# Mutating a minibinder against the acyltransferase YncA

The target is the L-amino acid N-acyltransferase YncA from Roseibium.

Target sequence: MKDIVLTVTSPPSNLKPIVRPARVEDLDGVLALFRQLIPDDPVLDPETARTTWARLLSSGFTTVFVTEIDGLPAACCTLAIIPNLSRGARPYGVIENVITDAAHRRKGLGHAVLHAARDLAWQEGCYKLLLATGSKKESTLRFYETAGFRTGTKTYFEMRQN

Starting minibinder sequence: MELFKRVLRKVFDALVYYGLGMSEPEIRARAASIYKQLSFFYLQYLKEKGVSEEKLRRAARSMRRFYKKELSRLLRRVRRLKRR

Predicted starting complex, target first:
């Protein structure tokens, strides 16, 4: 009898990270991650946030991945798959907004979302997968390198509005 | 593949009635999220079964085509029921 109660109430299965595409209900959790990445960003009004989220989720070109712990996003990234005429009409992928919750660092959550994005990109026929980081920190560079990315292969150019 | 189609259809059938209280953009977001969830895990399952990369790409195309048809059907049904 005691062993049955302990088995039913065992919490470790609820603490396992789960990598998955984002759901409509993940908005608040994803916004909390974004506040960590860009703490000085303007706060979105709720309707703009919901409308933008619906566009992201309904887009055939974008997928937001989350790593979930106990039902809440603890890491995320956004994958865009871009149709292409070169390389035998193979698309390519772009990753943005890679975030791991500071409270869950060193648990592989950031690599999990990157690898899910990679897997989808390869399944969709992408011939390459791109990202860029503004960080010069060695730990950030190592994080992406151990996820399988290489730097120094092309010159990066950026133009910002305003 | 038949399992993926059956599950997607069943969930979209349920979404018709929940969608009566939703805007069309919200219905589209929920439908897309359901499809992305189901297709992600189904492709993961096929990959774990050792299905070739070519067969994985073929499955992905088939699921996307089926989803587009089912989304159109879902939206028509919701619109019809809202007009009653």
């Amino acid at each position: 009898m005691k062993d049955i109660v302990l088995t039913v109430t065992s919490p470790p299965s609820n603490l396992k990270p789960i990598v998955r595409p984002a759901r409509v209900e993940d908005l608040d959790g994803v916004l909390a991650l974004f506040r960590q990445l860009i703490p000085d960003d303007p706060v979105l009004d709720p309707e703009t946030a919901r409308t933008t989220w619906a566009r992201l989720l309904s887009s055939g070109f974008t997928t937001v991945f989350v790593t979930e712990i106990d039902g809440l996003p603890a890491a995320c990234c956004t994958l865009a798959i871009i149709p292409n005429l070169s390389r035998g009409a193979r698309p390519y992928g772009v990753i943005e907004n890679v975030i791991t919750d500071a409270a869950h660092r060193r648990k592989g959550l950031g690599h999990a979302v990157l690898h899910a994005a990679r897997d989808l990109a390869w399944q969709e026929g992408c011939y390459k997968l791109l990202l860029a980081t503004g960080s010069k920190k060695e730990s950030t560079l190592r994080f992406y390198e151990t996820a399988g990315f290489r730097t120094g292969t092309k010159t990066y150019f950026e133009m910002r509005q305003n | 593949m038949e399992l993926f189609k059956r599950v997607l259809r069943k969930v979209f059938d349920a979404l018709v009635y929940y969608g009566l209280g939703m805007s069309e953009p919200e219905i589209r977001a929920r439908a897309a999220s359901i499809y992305k969830q189901l297709s992600f895990f189904y492709l993961q399952y096929l990959k774990e079964k050792g299905v070739s990369e070519e067969k994985l790409r073929r499955a992905a195309r088939s699921m996307r085509r089926f989803y587009k048809k089912e989304l159109s059907r879902l939206l028509r049904r919701v619109r019809r029921l809202k007009r009653r």

All structures and mutational effects described here come from computation, not from experiment.

## E26D and K36Q

Together, E26D and K36Q are predicted to stabilize the complex. Both sit in the binder's second helix. Glu26 had no steady partner, whereas the shorter Asp26 forms a salt bridge with target Arg50. Gln36 keeps the lysine's packing on target Pro21 and its hydrogen bond to the Leu57 backbone, but loses those to Ser59 and Thr62. Binder Ser33 and Leu43 also lose contacts. The salt bridge may outweigh these losses, though neither mutation is isolated. Both are carried forward.

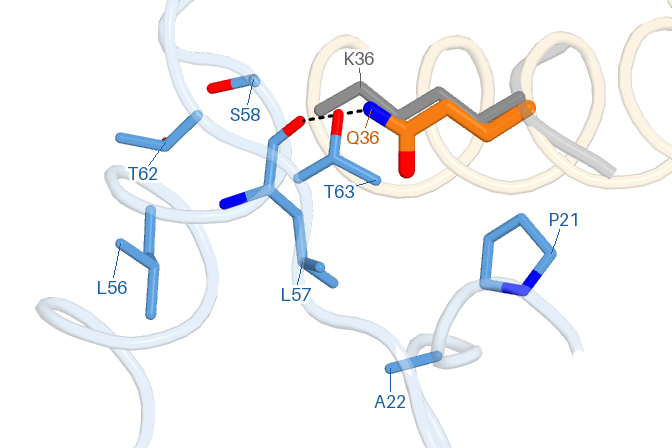
K36Q near target Pro21, Leu57 and Thr62, with the old side chain in gray, the new one in orange and target residues in blue. In every panel, a dashed line is a polar contact in that particular model; some don't hold up in repeat predictions, and the text doesn't count them.

## F40Y

F40Y is predicted to destabilize the complex relative to the best design so far. Phe40, in the second helix, packs against target Val19, Arg20, Pro21, Phe65 and Ala116. Tyrosine loses Val19 and Ala116, probably because this largely nonpolar patch accommodates a hydroxyl poorly. Phe40 stays.

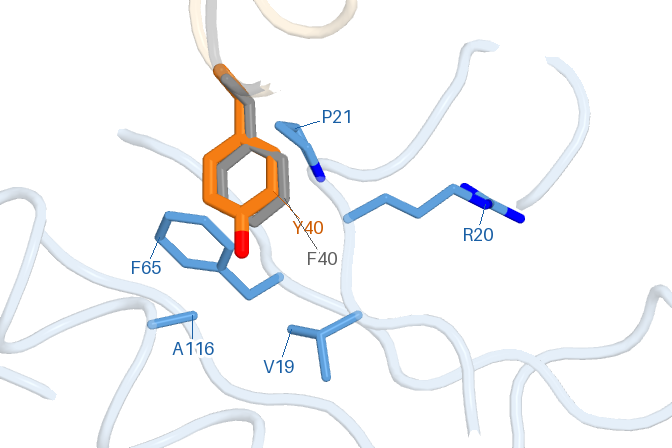
F40Y with target Val19, Arg20, Pro21, Phe65 and Ala116.

## A29V

The model predicts that A29V destabilizes the complex, so it is dropped. Binder Ala29 rests on Ala54 in a target helix, and valine reaches Leu57 as well. The extra contact does not pay, perhaps because the helices approach too closely for a branched side chain.

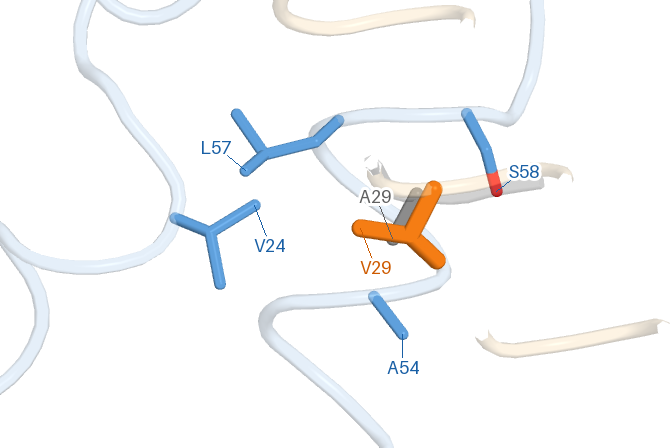
A29V beside target Ala54 and Leu57.

## P25L

P25L is predicted to stabilize the complex and is kept. At the start of the binder's second helix, proline only grazes target Ala54. Leucine lies across Thr51, Ala54 and Arg55, and the gain probably comes from covering more of this target helix with a nonpolar side chain.

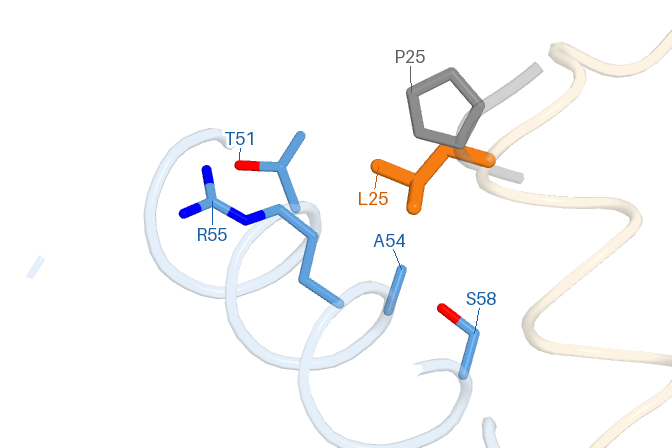
P25L with target Thr51, Ala54 and Arg55.

## A32R and A60N

This double mutant is predicted to destabilize the complex and is set aside. Binder Ala32 simply packs on target Ser58, while arginine extends along Ser58 to Gly60 and hydrogen-bonds to the backbone of Leu57, Ser59 and Thr62. In the binder's third helix, Asn60 retains alanine's contact with target Gln123 and adds a hydrogen bond to Glu124.

However, binder Gln36 trades the target's Leu57 backbone for Thr63, and Leu25 and Phe40 lose some packing. The new bonds may come at the expense of the existing fit.

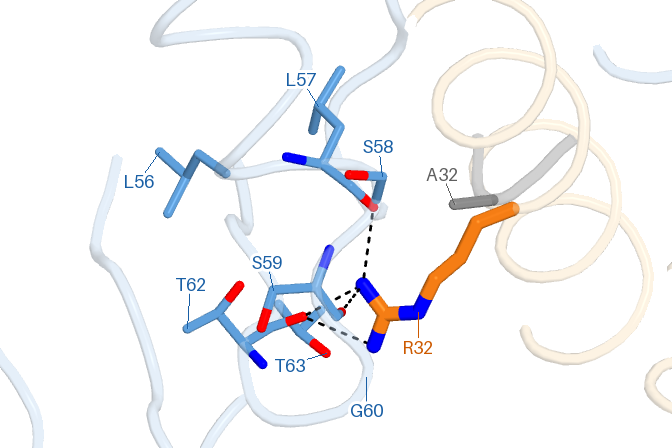
A32R with target Leu57, Ser58, Ser59, Gly60 and Thr62.

## Y18F and D26E

Y18F with D26E leaves predicted stability essentially unchanged, and neither is adopted. Position 18, in the binder's first helix, has no steady target contact with either ring. Glu26 now makes the same salt bridge to target Arg50 as aspartate, suggesting that either acid can serve here.

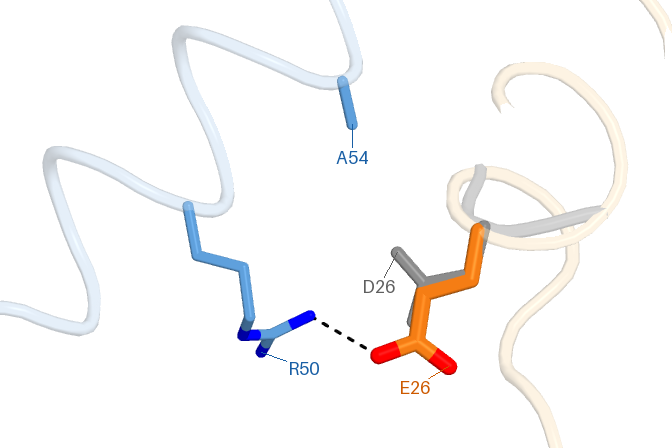
D26E near target Arg50 and Ala54.

## I27V and S39R

The combination of I27V and S39R is predicted to stabilize the complex, and both join the best design so far. Neither isoleucine nor valine at binder position 27 holds a target contact. Ser39, further along the second helix, had none either, but arginine hydrogen-bonds to target Thr63, packs on Leu120 and forms a salt bridge with Glu124.

Its long stem and charged tip suit that mixed surface, although binder Phe40 and Phe41 give up some packing. Arg39 is the likelier contributor, but it is not tested alone.

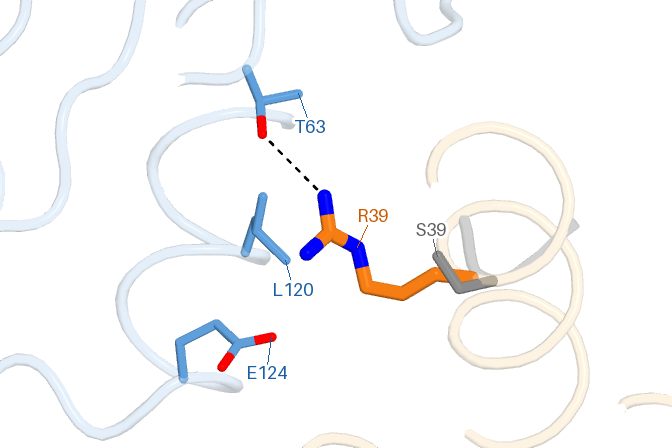
S39R with target Thr63, Leu120 and Glu124.

## A60T

A60T has no appreciable effect on predicted stability, so alanine remains. In the binder's third helix, threonine keeps the packing on target Gln123 and also touches Glu124, apparently adding little at this polar end of a target helix.

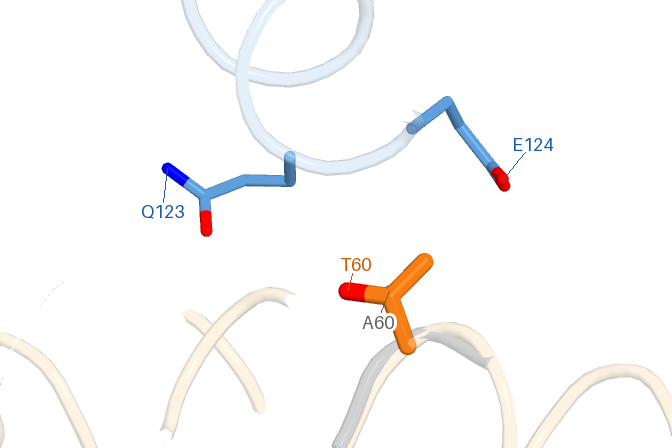
A60T beside target Gln123 and Glu124.

## A32R and Y45Q

Pairing A32R with Y45Q is predicted to destabilize the complex strongly, and both are discarded. Arg32 again binds the target backbone at Leu57, Ser59 and Thr62, and again binder Gln36 switches from Leu57 to Thr63. This time binder Arg39 loses its own bond to Thr63.

Binder position 45 has no steady target contact before or after, though removing the tyrosine could affect the fold. The recurring rearrangement casts suspicion on Arg32 without isolating it.

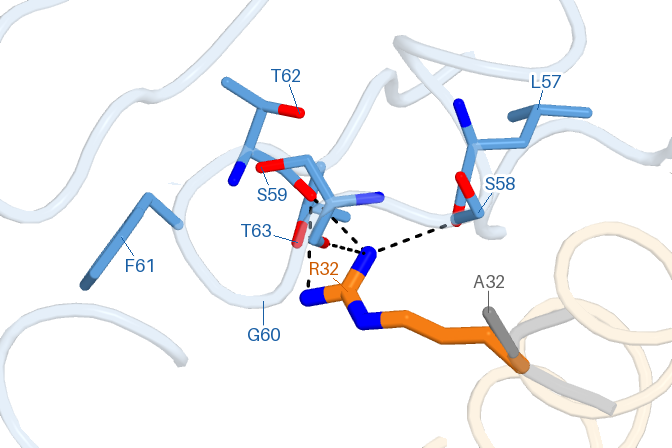
A32R with the target stretch from Leu57 to Thr63.

## Q36L

Q36L is predicted to destabilize the complex. Leucine still packs on target Pro21 but cannot replace glutamine's hydrogen bond to the Leu57 backbone. Binder Arg39 also lets go of target Thr63 and Leu120, and Ala32 of Ser58, while Phe40 and Phe41 regain some packing. The site seems to need a hydrogen-bond donor, and Gln36 is retained.

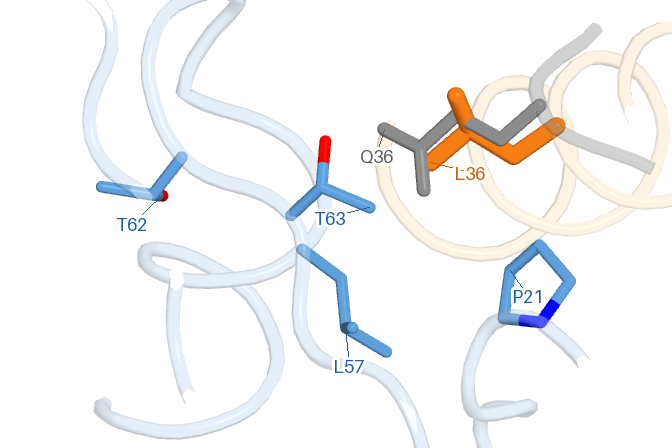
Q36L with target Pro21, Leu57, Thr62 and Thr63.

## A29S and R57Q

Predicted stability holds about level with A29S and R57Q, which are not carried forward. Binder Ser29 sits on target Ala54 as alanine did, consistent with room for a small residue. In the binder's third helix, Gln57 preserves arginine's packing on target Gln123 and adds a hydrogen bond to the Trp122 backbone, without evident benefit.

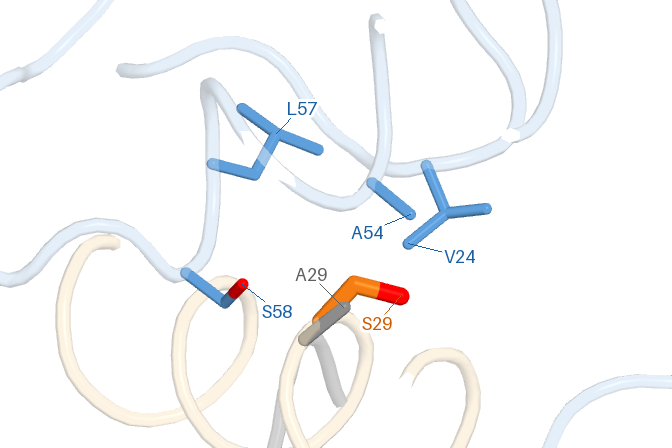
A29S near target Ala54 and Leu57.

## Q37E

Q37E is predicted to be roughly neutral, so glutamine stays. Binder Gln37 packs on target Pro21 and hydrogen-bonds to the backbone of Pro21 and Ala22. Glutamate exchanges all this for a salt bridge with Arg23, while binder Ser33 picks up the Ala22 backbone. The gains and losses appear to cancel.

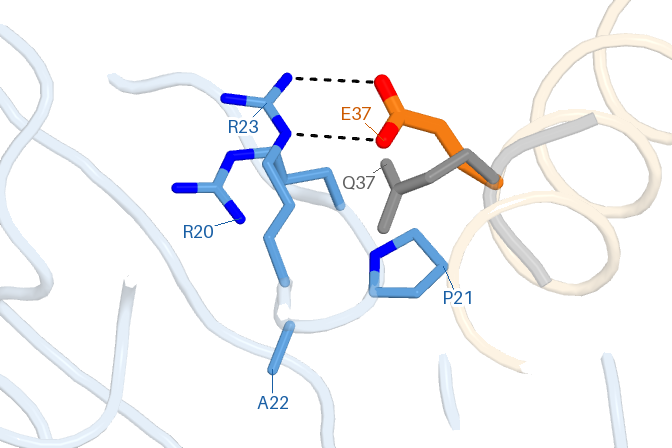
Q37E with target Pro21, Ala22 and Arg23.

## S33L and R39Y

S33L with R39Y is predicted to destabilize the complex severely, and neither is kept. Binder Ser33 only brushes target Ala22, Arg23 and Val24, while Arg39 engages Thr63, Leu120 and Glu124. The mutant cannot be placed reliably, so its contacts are unknown. Tyrosine necessarily forfeits the salt bridge, but either mutation could be responsible.

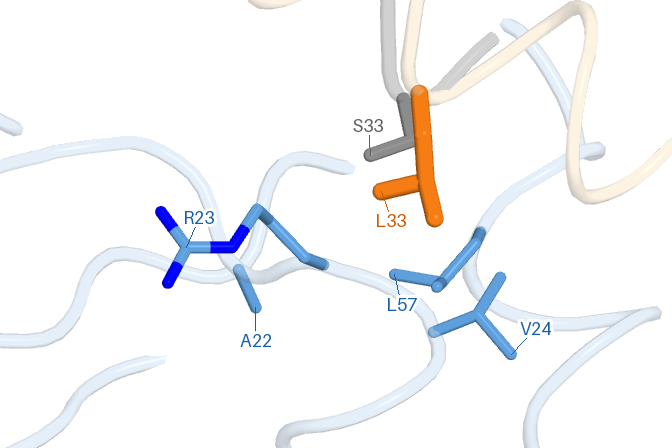
S33L near target Ala22, Arg23 and Val24.

## A29L and Q36Y

A large destabilization of the complex is predicted for A29L with Q36Y, and the pair is dropped. Both add bulk to the binder's second helix, where Ala29 met target Ala54 and Gln36 met Pro21 and Leu57. Crowding is plausible, but the modelled arrangement is too uncertain to show it.

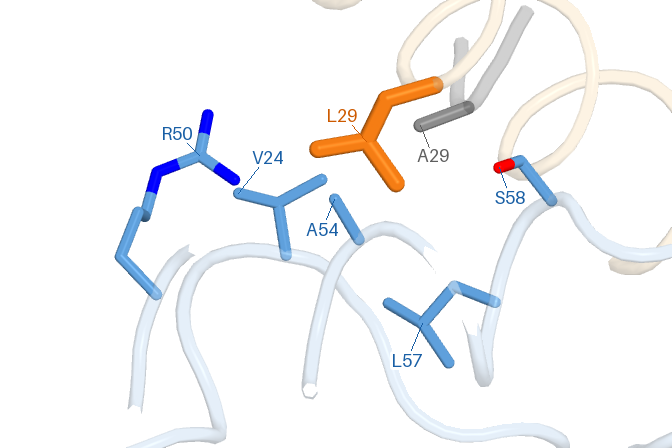
A29L near target Ala54, Leu57 and Ser58.

## S33E

S33E makes little difference to predicted stability and is not adopted. Where binder Ser33 made only glancing contact, glutamate packs on target Arg23 and hydrogen-bonds to the Val24 backbone. It also approaches target Glu25, and repulsion between the acids may offset the gain.

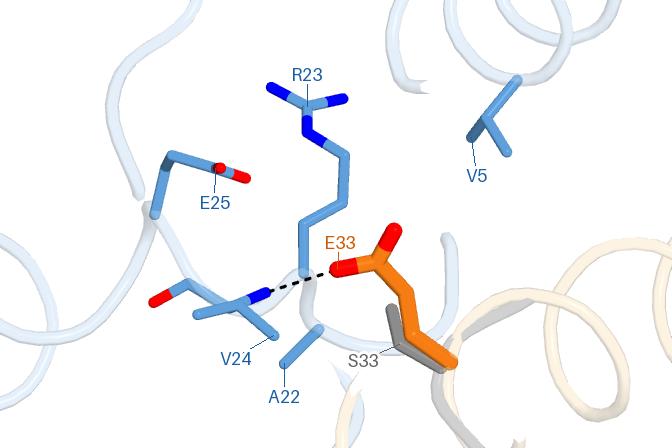
S33E with target Arg23, Val24 and Glu25.

## A32V

On its own, A32V is predicted to destabilize the complex strongly, so Ala32 stays. Valine adds target Leu57 to alanine's contact with Ser58, but binder Gln36 shifts from the Leu57 backbone to that of Thr62, and Arg39 loses target Thr63. As in the arginine mutants, a larger residue here seems to displace neighboring hydrogen bonds.

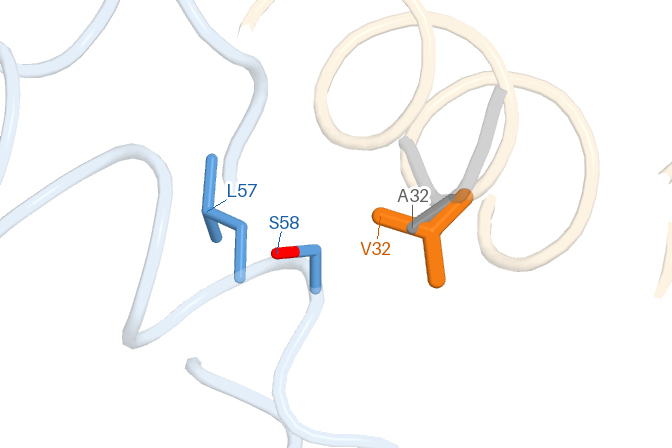
A32V against target Leu57 and Ser58.

## A29I and Q37W

A29I and Q37W together are predicted to destabilize the complex markedly and are left behind. Like valine, binder Ile29 reaches beyond target Ala54 to Leu57. Trp37 spreads over target Arg20, Pro21 and Arg23, keeping glutamine's backbone bond to Pro21 but not to Ala22. Meanwhile, binder Leu25 loses target Thr51 and Arg55, and Arg39 loses Thr63. The combined bulk may unseat the helix.

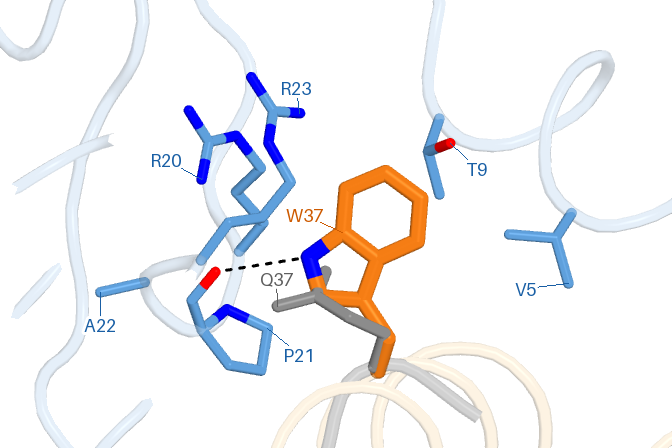
Q37W with target Arg20, Pro21, Ala22 and Arg23.

## S33L and K47R

For S33L with K47R, the prediction is that the complex is greatly destabilized, and neither is retained. Binder Lys47 formed a salt bridge with target Asp119, which arginine could in principle preserve, but no dependable binding geometry emerges. Leu33, common to both such mutants at this position, is the stronger suspect. Since glutamate is tolerated there, size alone is an unlikely explanation.

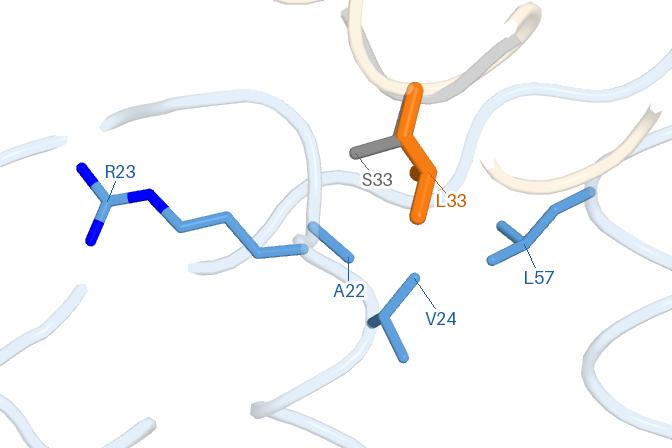
S33L beside target Ala22, Arg23, Val24 and Leu57.

## What the target wants from a binder

The best design overall carries P25L, E26D, I27V, K36Q and S39R. It is predicted to form a far more stable complex than the starting design, with a confidently modelled interface.

Final sequence: MELFKRVLRKVFDALVYYGLGMSELDVRARAASIYQQLRFFYLQYLKEKGVSEEKLRRAARSMRRFYKKELSRLLRRVRRLKRR

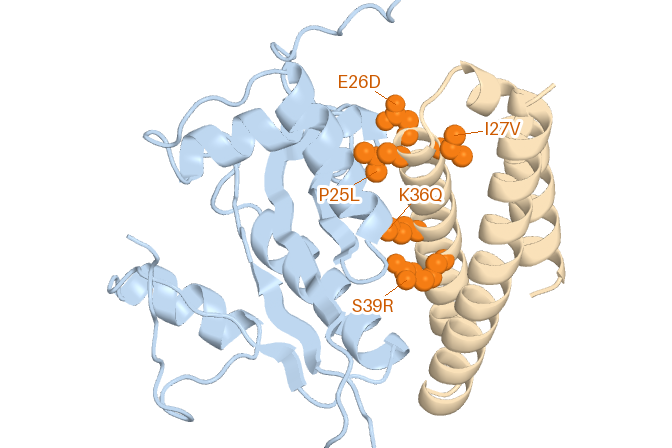
The final complex, with the target in pale blue, the binder in pale orange and mutated side chains as orange spheres.

The predictions favor an interface carried by the binder's second helix. Its nonpolar anchors are Leu25, on target Thr51, Ala54 and Arg55, and Phe40, on Val19, Arg20, Pro21 and Phe65. Between them, positions 29 and 32 do best with small side chains, and Gln36 donates a hydrogen bond to the target backbone. Position 37 accepts glutamine or glutamate, and position 33 serine or glutamate.

Complementary charges complete the modelled interface: an acid at binder position 26 for target Arg50, Arg30 for Glu25, Lys47 for Asp119, and Arg39 and Arg64 for Glu124. The third-helix contacts at positions 57 and 60 tolerate the changes tried in otherwise neutral mutants, without a gain.

The predictions argue against valine at 29 or 32, leucine at 36 and tyrosine at 40. Paired mutations also cast doubt on larger residues at 29 and 32, leucine at 33, and aromatics at 36, 37 and 39. Extra contacts are not enough when they disturb the fit of the rest of the helix.